# Reading a nanobody interface on a bacterial coiled-coil protein

The target is a coiled coil domain-containing protein from a Saprospirales bacterium, possibly just one domain of it. The site is largely helical and mixes charged side chains with hydrophobic ones. All structures and binding changes here are computed, and none has been checked by measurement.

Target sequence: MDRDEFKSKAKKQINELFDRIEELEKKQEEVKHTADKKYEEQLKKLKEEKSMLKKRYEELEDVAEERWDEARDAFNKSADSFQKGFNELASIVRL

Starting nanobody: QVQLVESGGGLVQAGGSLRLSCTASGRTSGINALAWFRQAPGKERDRVSAIFPYDDSTWYHDSVKGRFTISRDNAKNTVYLQMNSLKPEDTAVYYCAAAVEISSRWGDLKTYWGQGTQVTVSS

The predicted pose of the binder on its target:
């Protein structure tokens, strides 16, 4: 996958993420009686990871060719961590 | 597909202890949460405790906090509920539940349930 294709897919992934978080927050307001404290703690962590993922994406746009693999791997690692955190948040709401 | 099988229920006197087990089989790599629920006759199914494999964090309903402990053995795909200082109010059918990824889309989960195991606490 070339750099431009990777950047395009990464941006689409980030945009989908914003939509999914908004959807999940709306669903949590509707149920109100789930583990609210656990949810709030996890949501706070997820918002911090969101900021890190955005930073890693911005690094992809500015990185020199010889450091591309390192920047790509850092973004992928951050995206994977965020996805696991999002799935945990979703499971708190579902269960 | 994930299958969940509970065991360890029974009859116990108030103040006693029981340990429930739930073993998962099938496509267990996608499990994002494991939980215990309980349902007493004529009541809704209530969440008792949960454990989240990503970070092993836990949650407990206030009515069981300090008395019940959830844990898991990842190698055996098993979650446990250690129930101490049991009260008659803990009498219920206890169900194991798992939230499992069903696609690569973020947050696309399905809940799987076990058959339940009866816990009866006599006064």
């Amino acid at each position: 996958m070339d750099r431009d294709e990777f950047k395009s897919k990464a941006k689409k992934q980030i945009n989908e993420l914003f939509d999914r978080i908004e959807e999940l927050e709306k669903k949590q307001e509707e149920v109100k009686h789930t583990a609210d404290k656990k949810y709030e703690e996890q949501l706070k962590k997820l918002k911090e990871e969101k900021s890190m993922l955005k930073k890693r994406y911005e690094e992809l746009e500015d990185v020199a060719e010889e450091r591309w693999d390192e920047a790509r791997d850092a973004f992928n690692k951050s995206a994977d961590s965020f996805q696991k955190g999002f799935n945990e948040l979703a499971s708190i709401v579902r269960l | 597909q994930v299958q969940l099988v509970e065991s360890g229920g029974g009859l116990v006197q108030a103040g006693g202890s029981l340990r429930l087990s739930c073993t998962a089989s099938g496509r267990t790599s996608g499990i994002n949460a494991l939980a215990w629920f309980r349902q007493a006759p004529g009541k809704e199914r209530d969440r008792v405790s949960a454990i989240f494999p990503y970070d092993d964090s836990t949650w407990y309903h206030d009515s069981v906090k300090g008395r019940f402990t959830i844990s898991r053995d990842n190698a055996k795909n098993t979650v446990y509920l250690q129930m101490n200082s049991l009260k008659p109010e803990d009498t219920a059918v206890y169900y194991c539940a798992a939230a499992v990824e069903i696609s690569s889309r973020w947050g696309d989960l399905k809940t799987y349930w076990g058959q339940g195991t009866q816990v009866t606490v006599s006064s």

Numbering runs sequentially along each chain and follows no antibody scheme. Initially, the nanobody's CDR2 lies near target Lys38 and Glu88, its CDR3 reaches from Arg20 to Arg94, and its framework meets the target's last residue, Leu95. Every substitution is in the nanobody, and each mutant is built on and compared with the best design so far.

## R105K

Arg105 in CDR3 sits near target Arg20, a like charge. Does lysine make a difference?

Prediction: Computed binding is essentially unchanged, so Arg105 stays. Lysine leaves the same positive charge beside Arg20.

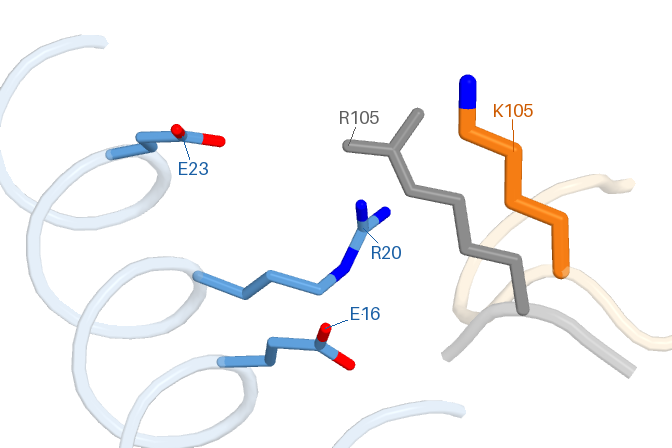
R105K near target Glu16, Arg20 and Glu23, with the old side chain gray, the new one orange and target residues blue. Dashes in these pictures mark polar contacts in a single prediction; the description keeps to bonds found in a majority of the models.

## F52E/D55S

In CDR2, Phe52 rests against target Lys38, Glu88 and Ile92, while Asp55 lies near the similarly charged Glu88. What follows from glutamate at 52 and serine at 55?

Prediction: The mutant is far less likely to bind, by the model, and has no reliable placement. Putting an acid beside Glu88 in place of a ring may be costly, though the substitutions are not separated.

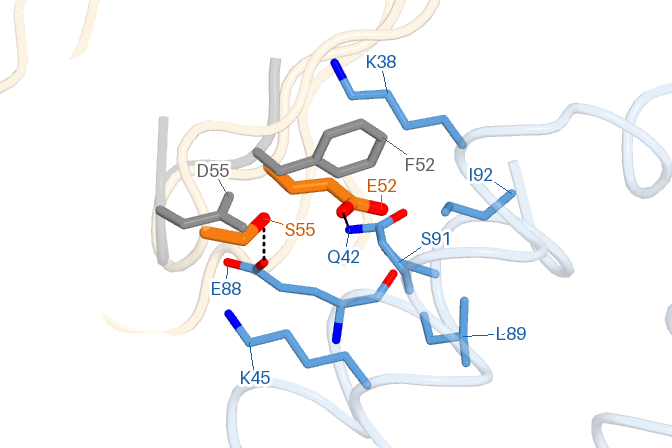
F52E/D55S with target Lys38, Lys45, Glu88 and Ile92.

## S57R/G107F

Ser57 in CDR2 hydrogen-bonds to target Lys38 and Glu88, and the Gly107 backbone in CDR3 to Asn87. How do larger side chains fare?

Prediction: Computed binding goes down sharply. No dependable pose emerges; either substitution could crowd a close approach.

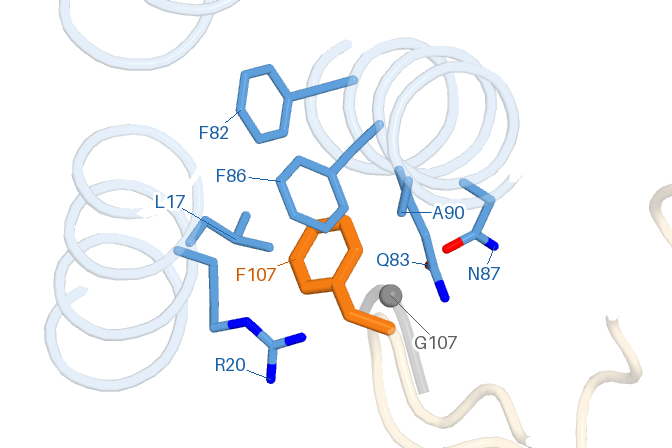
G107F with target Arg20, Gln83, Phe86 and Asn87.

## A33M/K110E

Ala33 in CDR1 only grazes target Ser91 and Leu95, as Lys110 in CDR3 does Arg94. What do methionine and glutamate bring?

Prediction: The pair is predicted to stabilize the complex and is carried forward. Met33 packs against Ser91, Ile92 and Leu95, plausibly filling hydrophobic space. Glu110 remains peripheral, although its charge may suit Arg94. Neither can take sole credit.

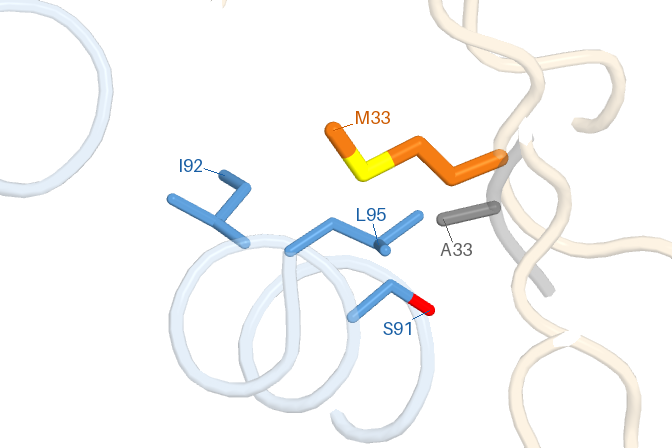
A33M with target Ser91, Ile92 and Leu95.

## T111D

Thr111 in CDR3 leans on target Arg94 and Leu95. What happens with aspartate here?

Prediction: This mutant is a poorer predicted binder. Asp111 forms a salt bridge with Arg94, but nanobody Ala97 loses Leu95. Shielding a charge from water beside leucine may cost more than the bridge repays.

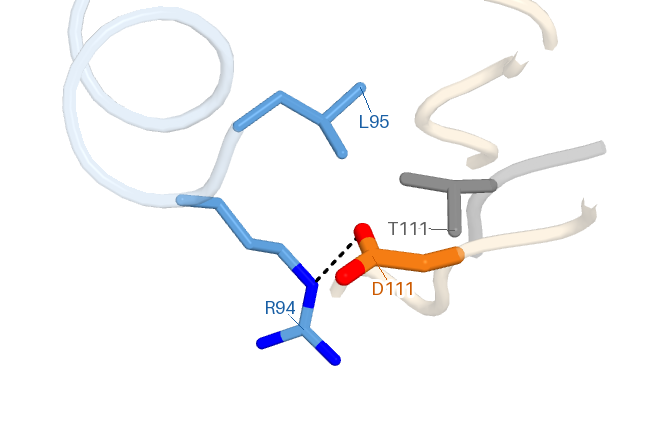
T111D with target Arg94 and Leu95.

## A99P

Ala99 in CDR3 touches target Ser91 and Leu95. How does proline compare?

Prediction: It is predicted to destabilize the complex severely. Pro99 keeps those partners, but nanobody Thr111 loses Arg94 and Leu95. Proline restricts the backbone and lacks an amide hydrogen, which may distort the base of the loop.

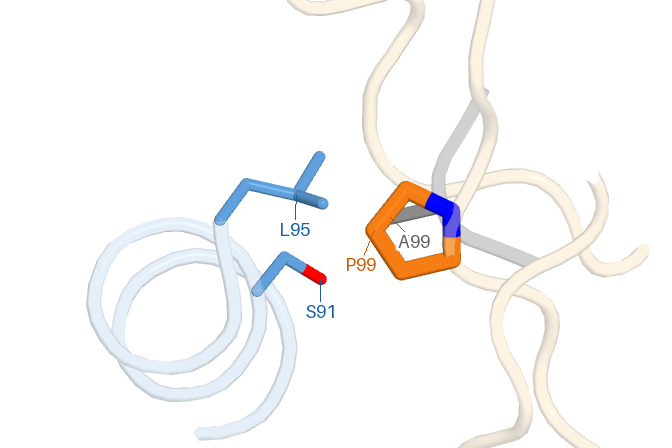
A99P with target Ser91 and Leu95.

## S57P/W59R

In this model, CDR2's Ser57 hydrogen-bonds to target Lys38, while Trp59 packs against Lys38 and hydrogen-bonds to Asp36. What do proline and arginine do?

Prediction: The mutant is predicted to bind much more weakly. Pro57 hardly reaches Lys38, and Arg59 instead meets Asp36 and the Ala35 backbone. Losing both holds on Lys38 may outweigh the new contacts.

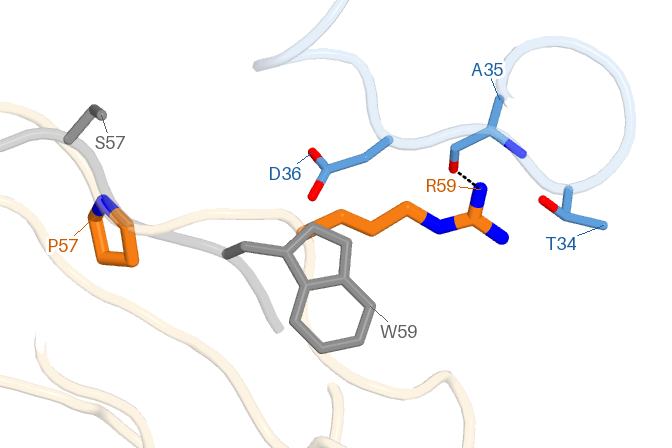
W59R and S57P with target Thr34, Ala35 and Asp36, the old binder laid onto the new pose.

## Y54D/T58D

Tyr54 in CDR2 lies against target Lys84, and Thr58 skims Lys38. What is the effect of aspartate at both positions?

Prediction: Computed binding goes down. Asp54 forms a salt bridge with Lys84 but also approaches Glu88, while Asp58 has no lasting contact. Nanobody Phe52 loses Glu88 too. Repulsion and lost packing may offset the bridge.

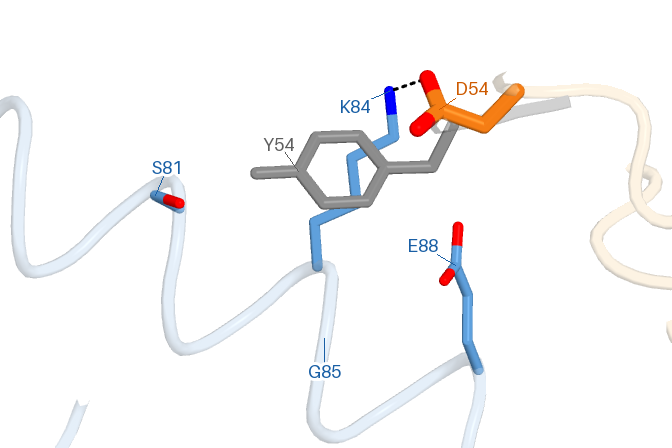
Y54D with target Ser81, Lys84, Gly85 and Glu88.

## F52V

Phe52 spans target Lys38, Glu88 and Ile92. What if it becomes valine, with nothing else changed?

Prediction: Valine gives a much poorer predicted binder. Of those partners, only Glu88 remains. Since glutamate also fared badly, albeit in a pair, the position probably needs the ring's broad nonpolar surface.

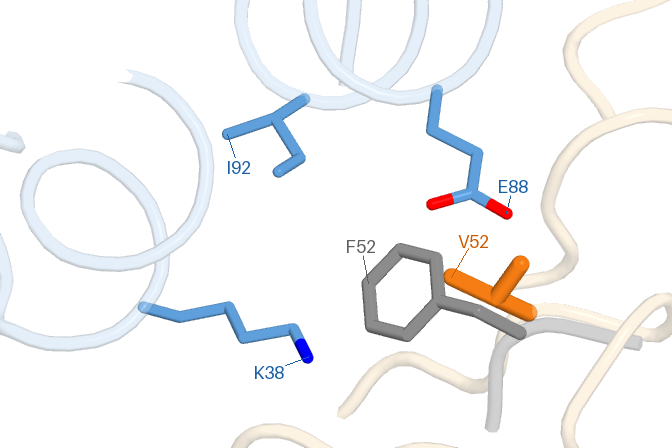
F52V with target Lys38, Glu88 and Ile92.

## M33H/L109Q

Met33 contacts target Ser91, Ile92 and Leu95. Leu109 in CDR3 covers Ala90 and Ser91, and its backbone hydrogen-bonds to Arg94. How do histidine and glutamine perform?

Prediction: By the model, binding is far less likely, and the pose is uncertain. Both substitutions bring polar groups to hydrophobic packing sites, so either could be responsible.

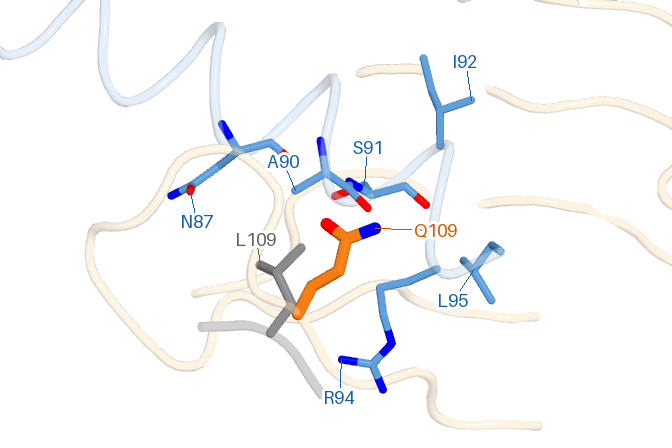
L109Q with target Ala90, Ser91 and Arg94, the variant laid onto the earlier design's pose.

## S57Q/L109D

Ser57 bonds to target Lys38, and Leu109 sits over Ala90 and Ser91, beside Arg94. What comes of glutamine at 57 and aspartate at 109?

Prediction: Computed binding falls steeply, with no trustworthy pose. Aspartate may be unable to replace leucine's packing, and glutamine may be too long for serine's place. Their shares are unknown.

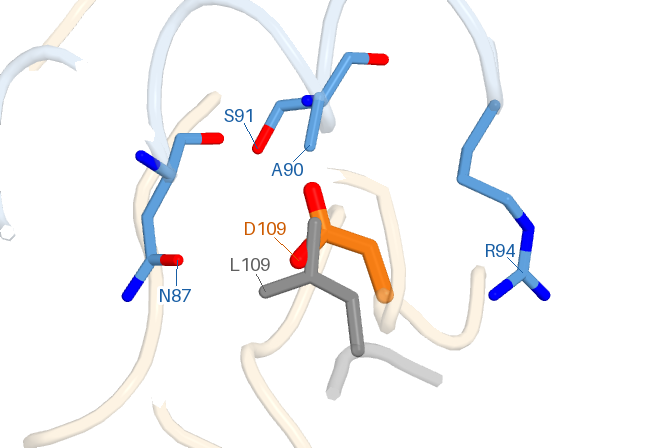
L109D with target Asn87, Ala90, Ser91 and Arg94, the variant laid onto the earlier design's pose.

## G30S/W106K

Gly30 in CDR1 has no lasting target contact. Trp106 in CDR3 packs against target Leu17, Phe82, Gln83 and Phe86, with a backbone hydrogen bond to Arg20. What happens with serine and lysine?

Prediction: The mutant is predicted to bind more tightly and becomes the best design so far. Lys106 keeps the backbone bond but gives up the ring's packing, and Ser30 stays clear of the target. Nanobody Asp108 gains a salt bridge with Arg20, and Asn32 packs against Asn87. CDR3 may settle differently, though the contacts explain the gain only partly and neither substitution is tested alone.

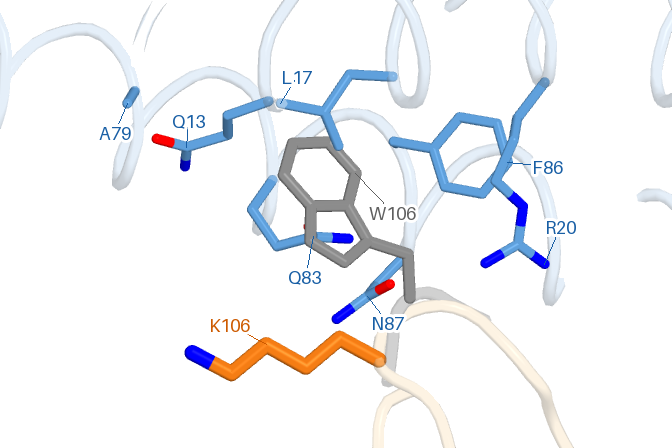
W106K with target Leu17, Arg20, Gln83 and Phe86.

## A99V

Ala99 still touches target Ser91 and Leu95. What does valine do here?

Prediction: Valine gives a better predicted binder and is kept. It packs against Ser91 and Arg94, while nanobody Arg47 and Ala50 pick up Leu95 and Asp55 forms a salt bridge with Lys45. Modest extra bulk probably improves the fit without proline's backbone restrictions.

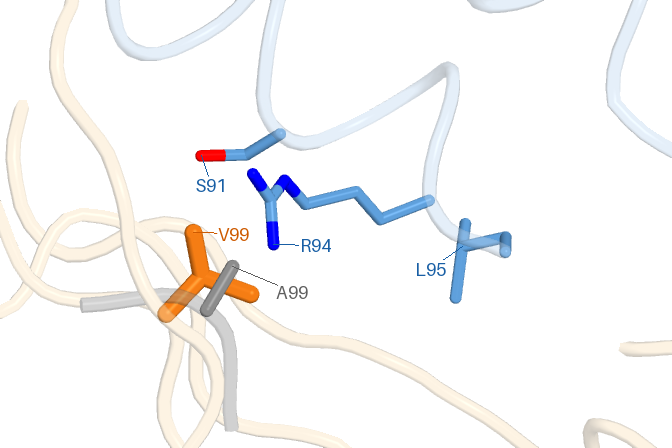
A99V with target Ser91, Arg94 and Leu95.

## V99I/T111H

Val99 rests on target Ser91 and Arg94, and Thr111 now hydrogen-bonds to Arg94. What follows when both grow?

Prediction: The pair is predicted to destabilize the complex. Ile99 keeps the same partners, and His111 packs against Arg94 and bonds to its backbone, but nanobody Asp108 loses its salt bridge with Arg20. Bulk at either position may shift CDR3.

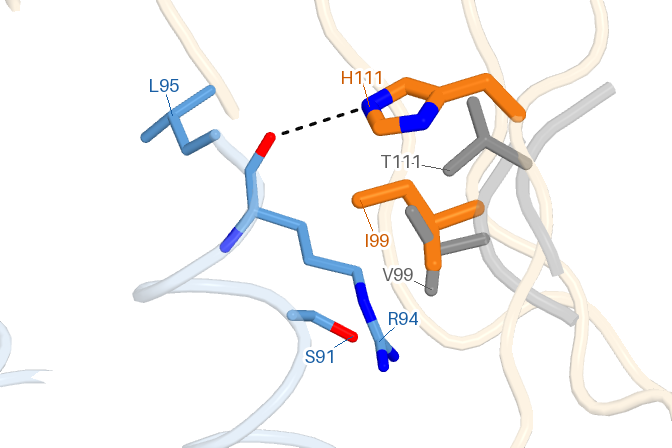
V99I/T111H with target Ser91, Arg94 and Leu95.

## D55K

Asp55 lies between opposite charges on the target, bridging to Lys45 while close to Glu88. What does reversing its charge do?

Prediction: The mutant is predicted to bind more weakly. Lys55 finds no steady partner, suggesting that the attraction to Lys45 outweighs the repulsion from Glu88.

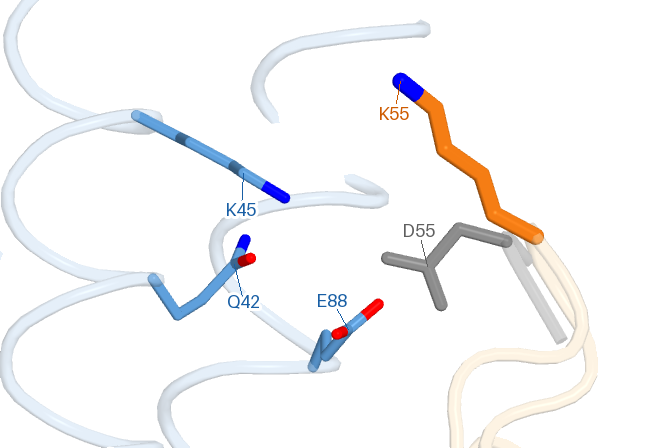
D55K with target Gln42, Lys45 and Glu88.

## M33I/G107H

Met33 now contacts target Ser91 and Leu95, and the Gly107 backbone hydrogen-bonds to Arg20. How do isoleucine and histidine fare?

Prediction: Computed binding goes down greatly. Ile33 adds contact with Ile92, while His107 packs against Arg20 in place of the backbone bond. Both mutants that enlarge Gly107 fare badly, hinting at tight space, but each carries another substitution.

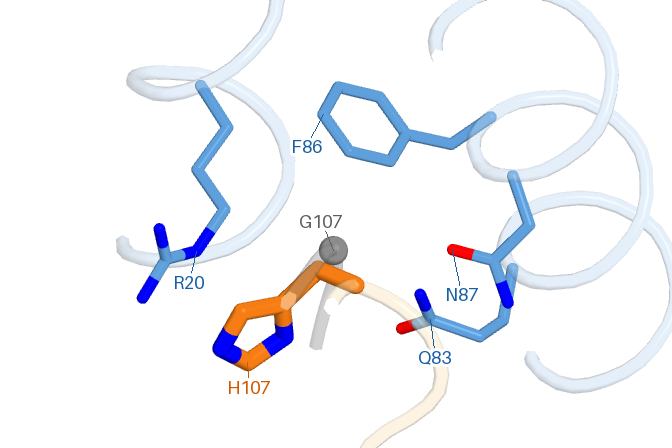
G107H with target Arg20, Gln83, Phe86 and Asn87.

## The resulting design

The best design overall carries G30S/A33M/A99V/W106K/K110E. It is a far better predicted binder than the start, with a confidently modelled interface.

Final sequence: QVQLVESGGGLVQAGGSLRLSCTASGRTSSINMLAWFRQAPGKERDRVSAIFPYDDSTWYHDSVKGRFTISRDNAKNTVYLQMNSLKPEDTAVYYCAAVVEISSRKGDLETYWGQGTQVTVSS

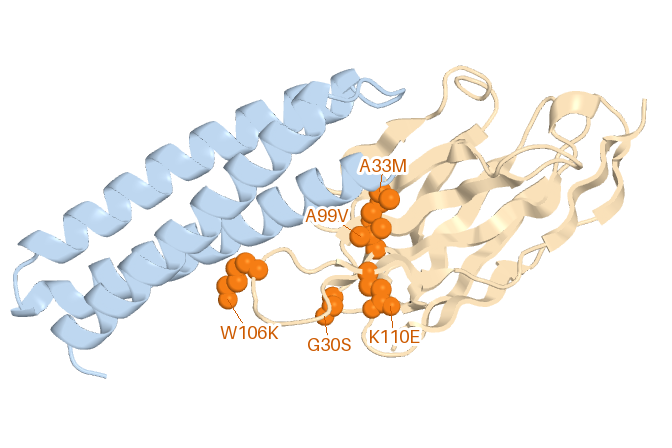
The final complex, target pale blue and binder pale orange, with side chains that differ from the start as orange spheres.

## What does this target want from a binder?

The predictions favor nonpolar packing along the target's end, from Ala90 to Leu95. Nanobody Met33, Val99 and Leu109 supply it, with Phe37, Arg47, Ala50 and Trp59 also surrounding Leu95. The clearest single-position evidence supports valine at 99, threonine at 111 to meet target Arg94, and an aromatic ring at 52 across target Lys38, Glu88 and Ile92.

Around that core, the models favor an acid at 55 for target Lys45. Paired substitutions more tentatively support a small polar Ser57 and aromatic Trp59 at target Lys38, and Gly107 and acidic Asp108 at target Arg20. Position 106 does not appear to need tryptophan.

The predictions argue against proline at 99, a smaller residue at 52 and lysine at 55, and probably against bulk at 107 and polar groups at 109. They also caution against judging a substitution by its salt bridge alone: mutants with aspartate at 54 or 111 gain one and are still predicted to bind more weakly.